# A minibinder against a VapC family toxin

The binder covered a largely nonpolar surface, made of helices and adjoining loops, on a bacterial VapC family toxin from a type II toxin-antitoxin system. It had 63 residues, with two helices joined by a loop.

Target sequence: MSPARPLLLDTCAAIWLVNGDPMTADSRSSITAVQRANLGVYVSPMTAWEIATLVAKNRLRLALSPEAWFDALLDLAGVRLAAMPPKVLIASAVLPGTPPRDPVDRILAATGRAFGYLIITRDGELMDYAQAGHIEAIGC

Starting binder: MEELERRFGEMFEEFEKQVKEWLEKNGLSPEDLEWWEGDPEMQKIFRKFYRKLMKILRELKRQ

Modelled complex:
């Protein structure tokens, strides 16, 4: 059995975690294992950008402002803010193979590669990128 | 809001082009990115990109 690994949530997974929405058994088991091992469930600063754009476009309705919502996400047990240093941002511009088209997904992939995170997502392009061997991901 | 998303996408496209051009100019591959940290031209490219990114994020908070 593989040891627990730090996780990196995409924006959809982060929303589901905050809402308490159903997640796959694999995702829940991974989150529980990471919490018990104190390894971290990471979220990208770019998730704040995505939340704010979804709210501004009336595609997501929140009781909190996007900033307050993101703070609440970071207050959840074991959730941590992923670093976004220059090397990650630069790497996102020159990812190998056929990376996701969306810049936020490219930053997420580069973040996972740089820090060894297991990405939790249901995005098809991120899952395809994982199948090609460029990142590690599980479905949520 | 459509304008901010368009600028966001264009900013990353421009950045990607500049990083790729810098790598090609210096005979480097993406796996050689650690070389960028001492390079004044790459630092300038990154500062330009980062300034634009922060501007877009600040404008979004005002909405």

All structures and outcomes were computed, and none was tested by experiment. Each variant was made from and compared with the template, the best design up to that point. Mutations are always in the binder.

## The N-terminus and helix 2

The first variant combined L4P and F46H. L4 had grazed target W49, while F46 had packed against target P86, L89 and I90. The pair likely made a better binder than the start and became the template. P4 still grazed W49, and H46 kept P86 and L89. Binder M1 left target T53 and A56, and binder E2 gained a salt bridge to target K57. The proline may have repositioned the N-terminus.

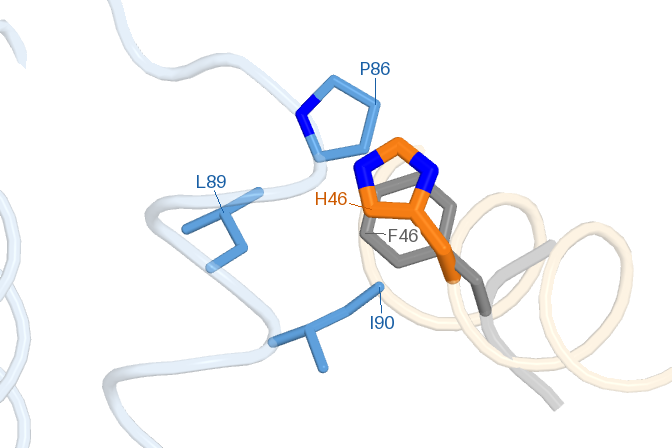
F46H beside target P86, L89 and I90, with the old side chain gray, the new one orange and target residues blue. These views use one predicted model apiece and draw its polar contacts as dashes; a bond that most other predictions lack is treated as absent in the text.

P4L and L60M changed the proline near target W49 and a leucine resting on target W49 and A52. Computed binding was much weaker. No reliable pose emerged, leaving the cause unclear.

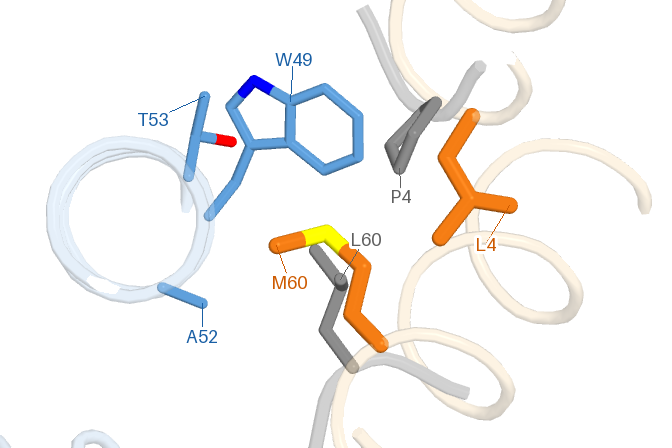
L60M and P4L with target W49, A52 and T53.

P4L alone restored leucine at that slight contact with target W49. Owing to this mutation, the modelled complex weakened sharply. M1 returned to target T53 and A56, and the E2 salt bridge disappeared. Since either residue at position 4 only brushed the target, proline probably helped by shaping the start of helix 1.

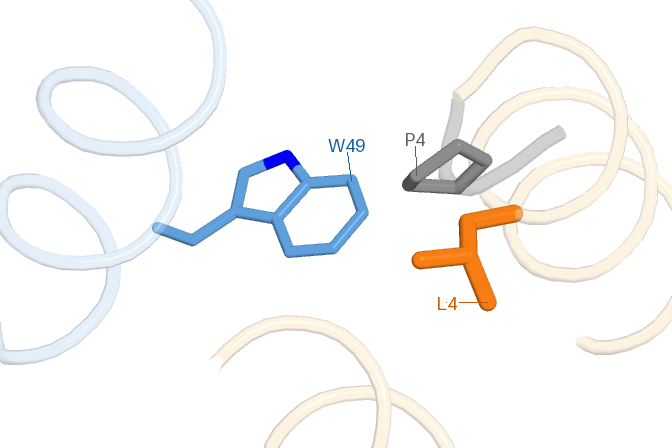
P4L near target W49.

## The loop beside target I90 and V94

P4L was next paired with L33V, which shortened a loop leucine lying on target I90 and V94. Under these mutations, predicted binding was far worse. The binder could not be placed with confidence, and losing the proline may have been enough to explain the drop.

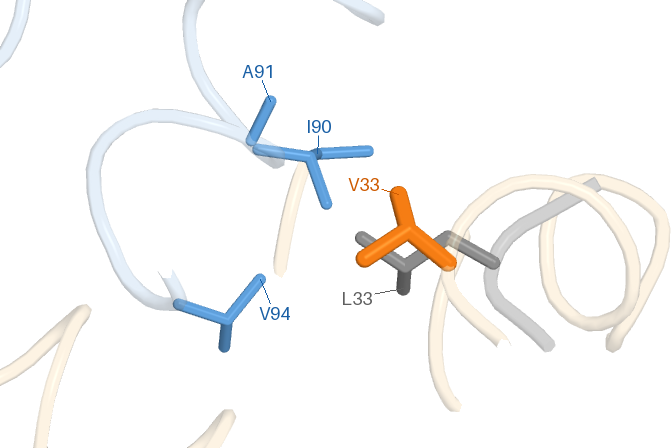
L33V with target I90, A91 and V94.

L33Q and L53V altered that same loop leucine and a helix 2 leucine touching target M46. This variant was predicted to underperform the template by far, and its pose was uncertain. Either a polar amide on a nonpolar patch or a shorter side chain near M46 could have been responsible.

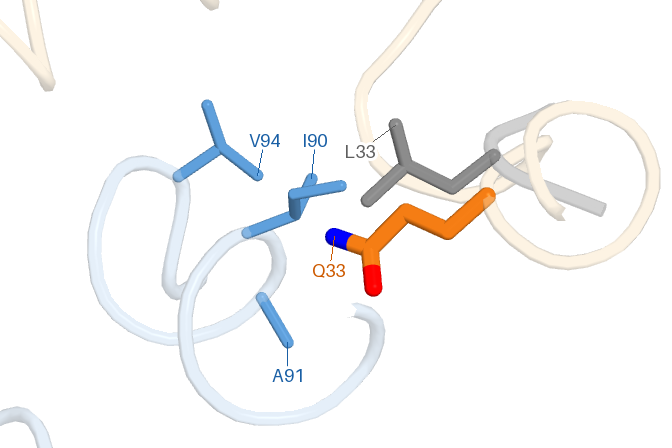
L33Q with target I90, A91 and V94.

## Helix 1 near target P103

F12D came with K61Q. F12 had covered target S92, A93, P103 and R106, and K61 had touched target E67. The result was likely a far poorer binder, with no dependable pose. Although aspartate might pair with R106, it could hardly replace a ring's packing, and K61Q also removed a positive charge near E67.

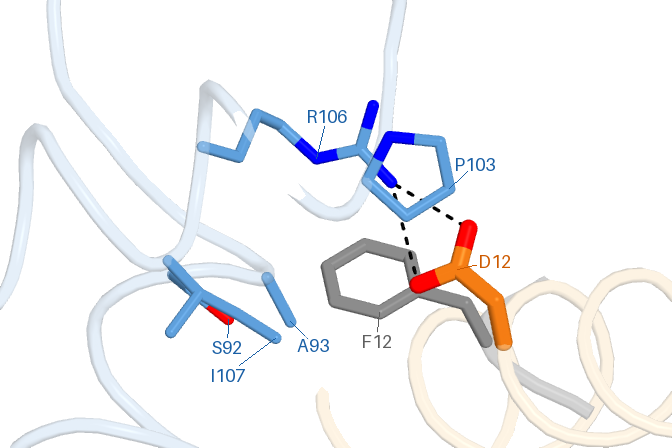
F12D among target S92, A93, P103, R106 and I107.

G9Y, E16Q and L60M were made together. G9 had no stable contact, E16 touched target A93 and formed a salt bridge to target R106, and L60 lay on target W49 and A52. Computed binding was tighter, and this became the template. Y9 hydrogen-bonded to target D102 and packed on P103. Q16 exchanged the salt bridge for a hydrogen bond to the A93 backbone, while M60 touched target A48 and A52. Added packing and hydrogen bonding plausibly helped, but no single mutation could be credited. The E2 salt bridge was lost, so it appeared dispensable.

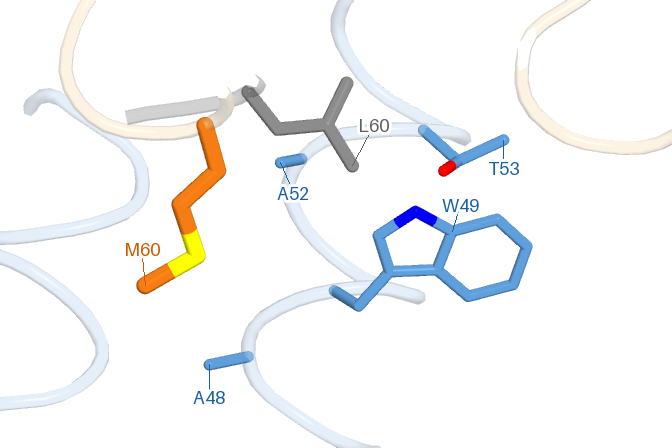
L60M with target A48, W49, A52 and T53.

## The middle of the interface

W36F reduced the size of a loop aromatic lying on target P86 and I90. The modelled complex held about as well as before, and the template was kept. F36 retained those contacts and also reached target K87, suggesting that the smaller ring sufficed.

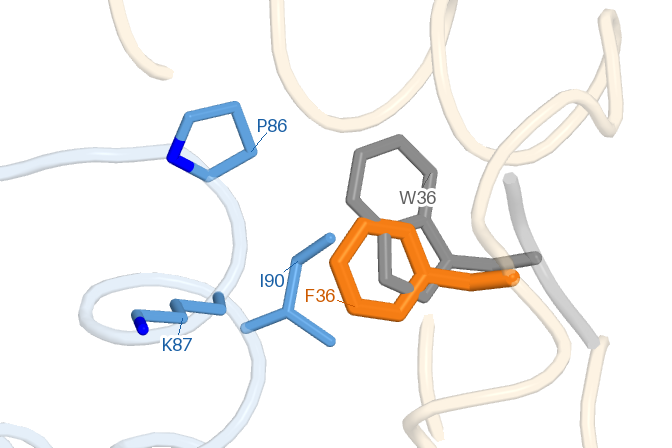
W36F against target P86, K87 and I90.

L53N replaced a leucine packed against target M46 and L89. Under this mutation, predicted binding was far worse, and no trustworthy pose was found. Asparagine is close to leucine in size, so the likely problem was burying a polar amide among nonpolar side chains.

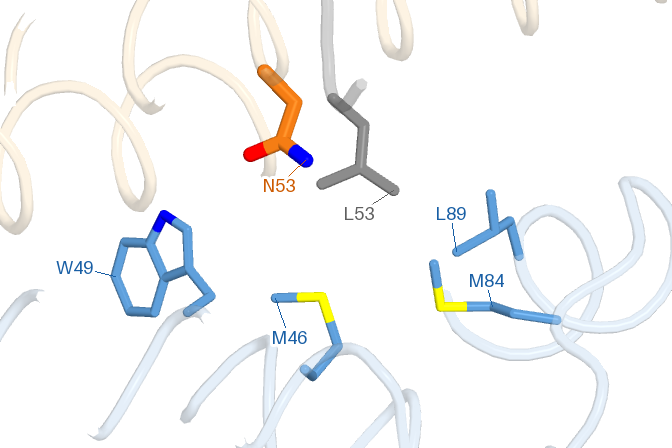
L53N with target M46, W49, M84 and L89.

F8I and L23E changed a ring nestled among target M46, W49, P103 and V104, and a leucine on target V94. The variant was predicted to fall far short of the template, and its placement was unresolved. Isoleucine may have underfilled the ring's site, or glutamate may have suited V94 poorly.

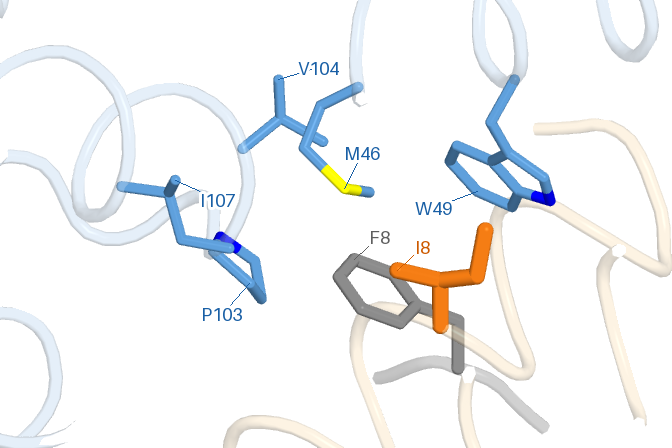
F8I, laid onto the earlier design's pose, with target M46, W49, P103, V104 and I107.

E37L replaced a loop glutamate that had no consistent target contact. It likely gave a better binder and became the template. L37 packed against target P86, K87 and I90, although binder V19, L23 and L33 lost their packing on target V94. Covering proline, isoleucine and the hydrocarbon stem of lysine apparently outweighed those losses.

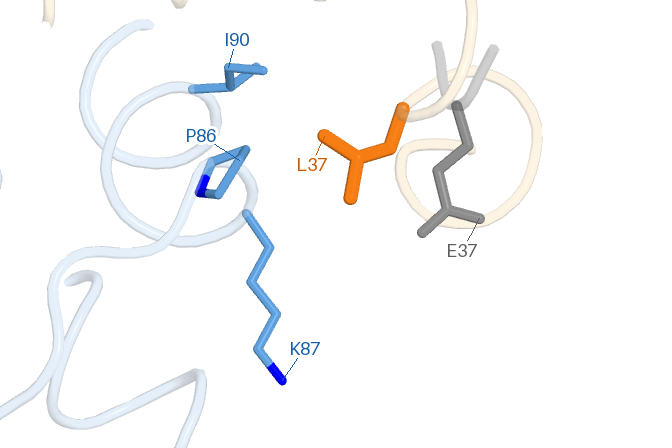
E37L against target P86, K87 and I90.

L37V, M54I and L57M followed. L37 had covered target P86, K87 and I90, M54 had skimmed target M84, and L57 had rested on target W49. Computed binding was much weaker. V37 and I54 made no lasting contacts, and M57 only brushed target P45 and W49. Binder L53 and I56 also lost packing, so the interface probably loosened in several places.

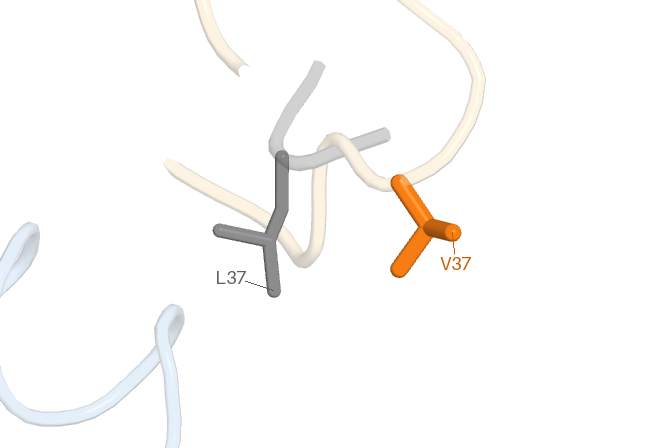
L37V, with the old binder laid onto the new pose and no target residue close enough to be drawn.

W36R, H46Y and Y50M changed residues on one target patch: W36 had touched I90, H46 had touched P86, L89 and I90, and Y50 had touched L89. Owing to these mutations, the modelled complex weakened greatly. R36 had no stable contact, Y46 lost I90, and M50 barely reached L89. Binder L53 also left target M46 and L89. Reduced nonpolar coverage was the likely cause, though the mutations' shares could not be separated.

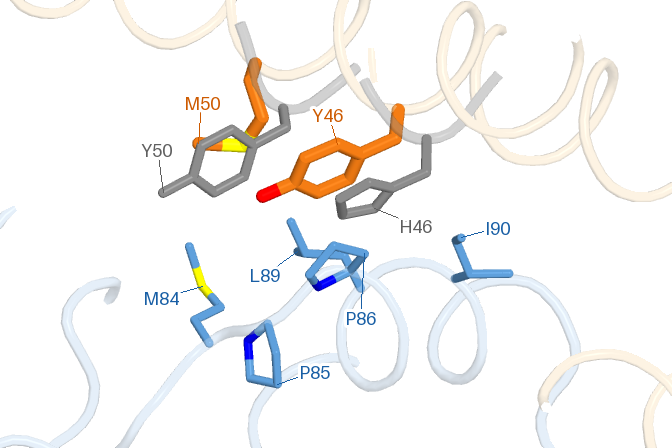
H46Y and Y50M with target M84, P85, P86, L89 and I90.

## The helix 1 face and its neighbours

E5L, F8M and L23I were combined. E5 had packed on target W49 and formed a salt bridge to target K57, F8 had sat among target M46, W49, P103 and V104, and L23 had grazed target V94. Under this set, predicted binding was far worse, with no credible pose. Losing the charge pair or the rigid ring could each have contributed.

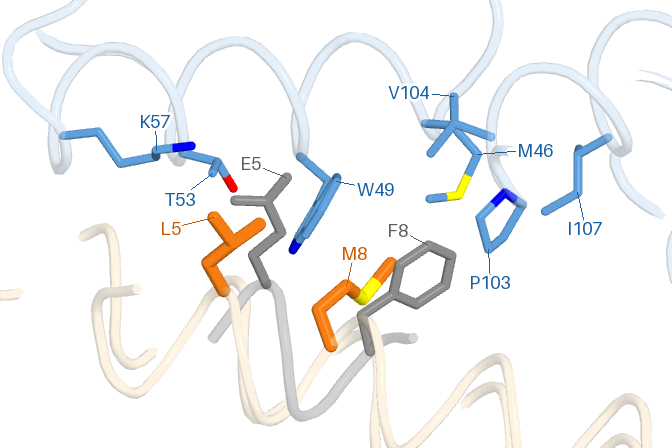
F8M and E5L with target M46, W49, T53, K57, P103, V104 and I107.

F12W, F15I and H46Q replaced the rings on target S92, P103 and R106 (F12), L89, I90 and A93 (F15), and P86, L89 and I90 (H46). The variant was predicted to trail the template by a wide margin. Its pose was too uncertain to show why, though the new shapes may have fitted poorly.

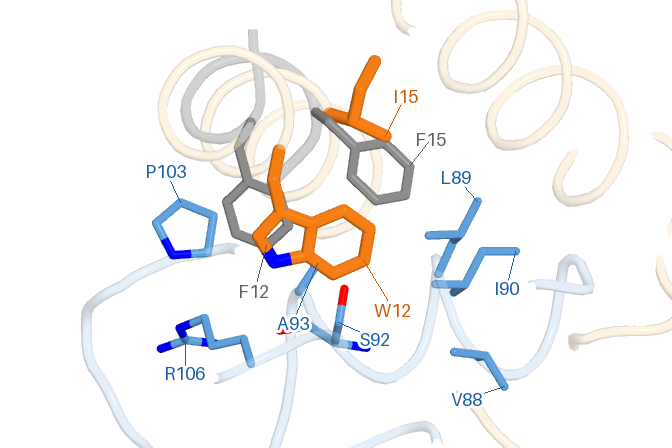
F12W and F15I, laid onto the earlier design's pose, with target V88, L89, I90, S92, A93, P103 and R106.

F15Y, L37D and I56L altered the ring on target L89, I90 and A93, the leucine on target P86, K87 and I90, and an isoleucine on target W49. This was likely a far poorer binder, again without a reliable pose. A hydroxyl or carboxylate on these mostly nonpolar patches may have been costly, despite the nearby K87.

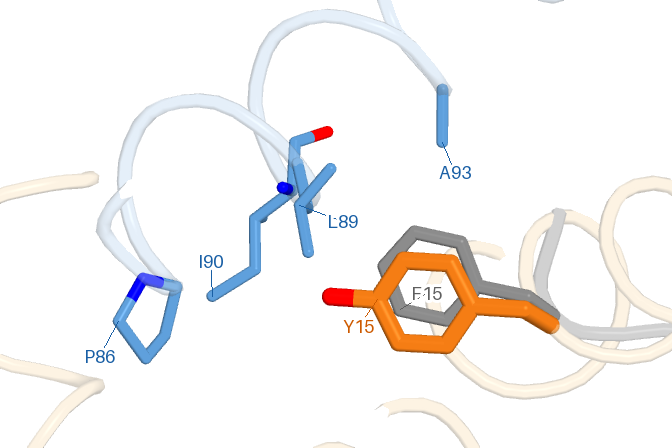
F15Y with target P86, L89, I90 and A93.

E5K and L57V changed the salt-bridge partner of target K57 and a leucine on target W49. Computed binding was much weaker. K5 still touched W49 but put positive charge close to K57, while V57 only grazed W49. Repulsion and lost packing probably both mattered.

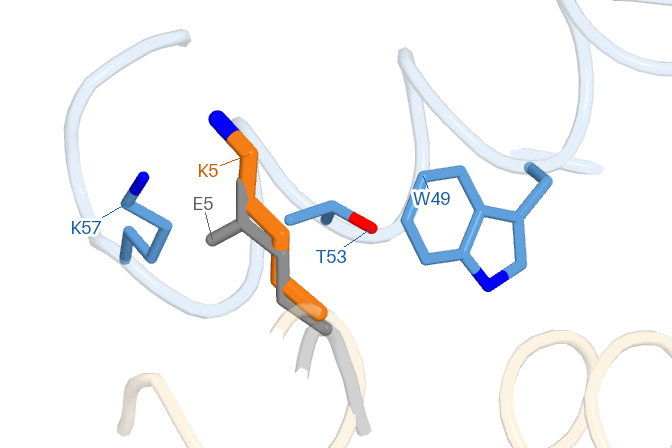
E5K with target W49, T53 and K57.

L33V alone shortened the loop leucine, which in this template touched target A91. The modelled complex weakened, and the template was kept. V33 made no steady contact, suggesting that valine was too short, and binder V19 regaining target V94 evidently did not compensate.

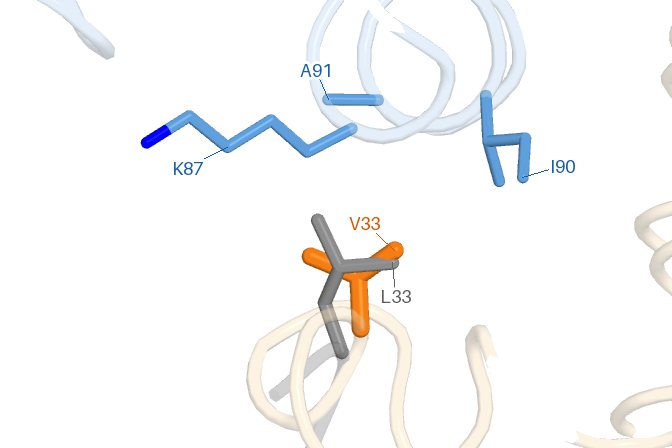
L33V with target K87, I90 and A91.

## What the target favored

The best design overall was the E37L variant, carrying L4P, G9Y, E16Q, E37L, F46H and L60M. It was predicted to bind far better than the start, with a confidently modelled interface.

Final binder: MEEPERRFYEMFEEFQKQVKEWLEKNGLSPEDLEWWLGDPEMQKIHRKFYRKLMKILREMKRQ

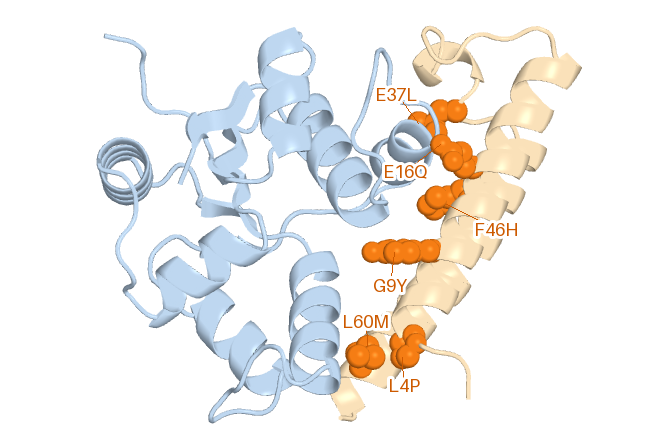
The final complex, with the target pale blue, the binder pale orange and side chains that differ from the start as orange spheres.

The predictions favored broad nonpolar coverage. Binder F8 and F12 supplied rings around target P103, while F15, H46, F49, Y50 and L53 covered target L89, and I56, L57 and M60 lined target W49. The clearest evidence, from single mutations, supported proline at binder position 4 and leucine at 33, 37 and 53, with either tryptophan or phenylalanine at 36.

From combined mutations, the predictions more tentatively favored keeping F8, F12 and F15, an acidic residue at 5 opposite target K57, and Y9 and Q16 as hydrogen-bond partners for target D102 and the A93 backbone. They argued against shortening the contacting leucines to valine, burying polar groups against target M46 and L89, and placing positive charge beside target K57.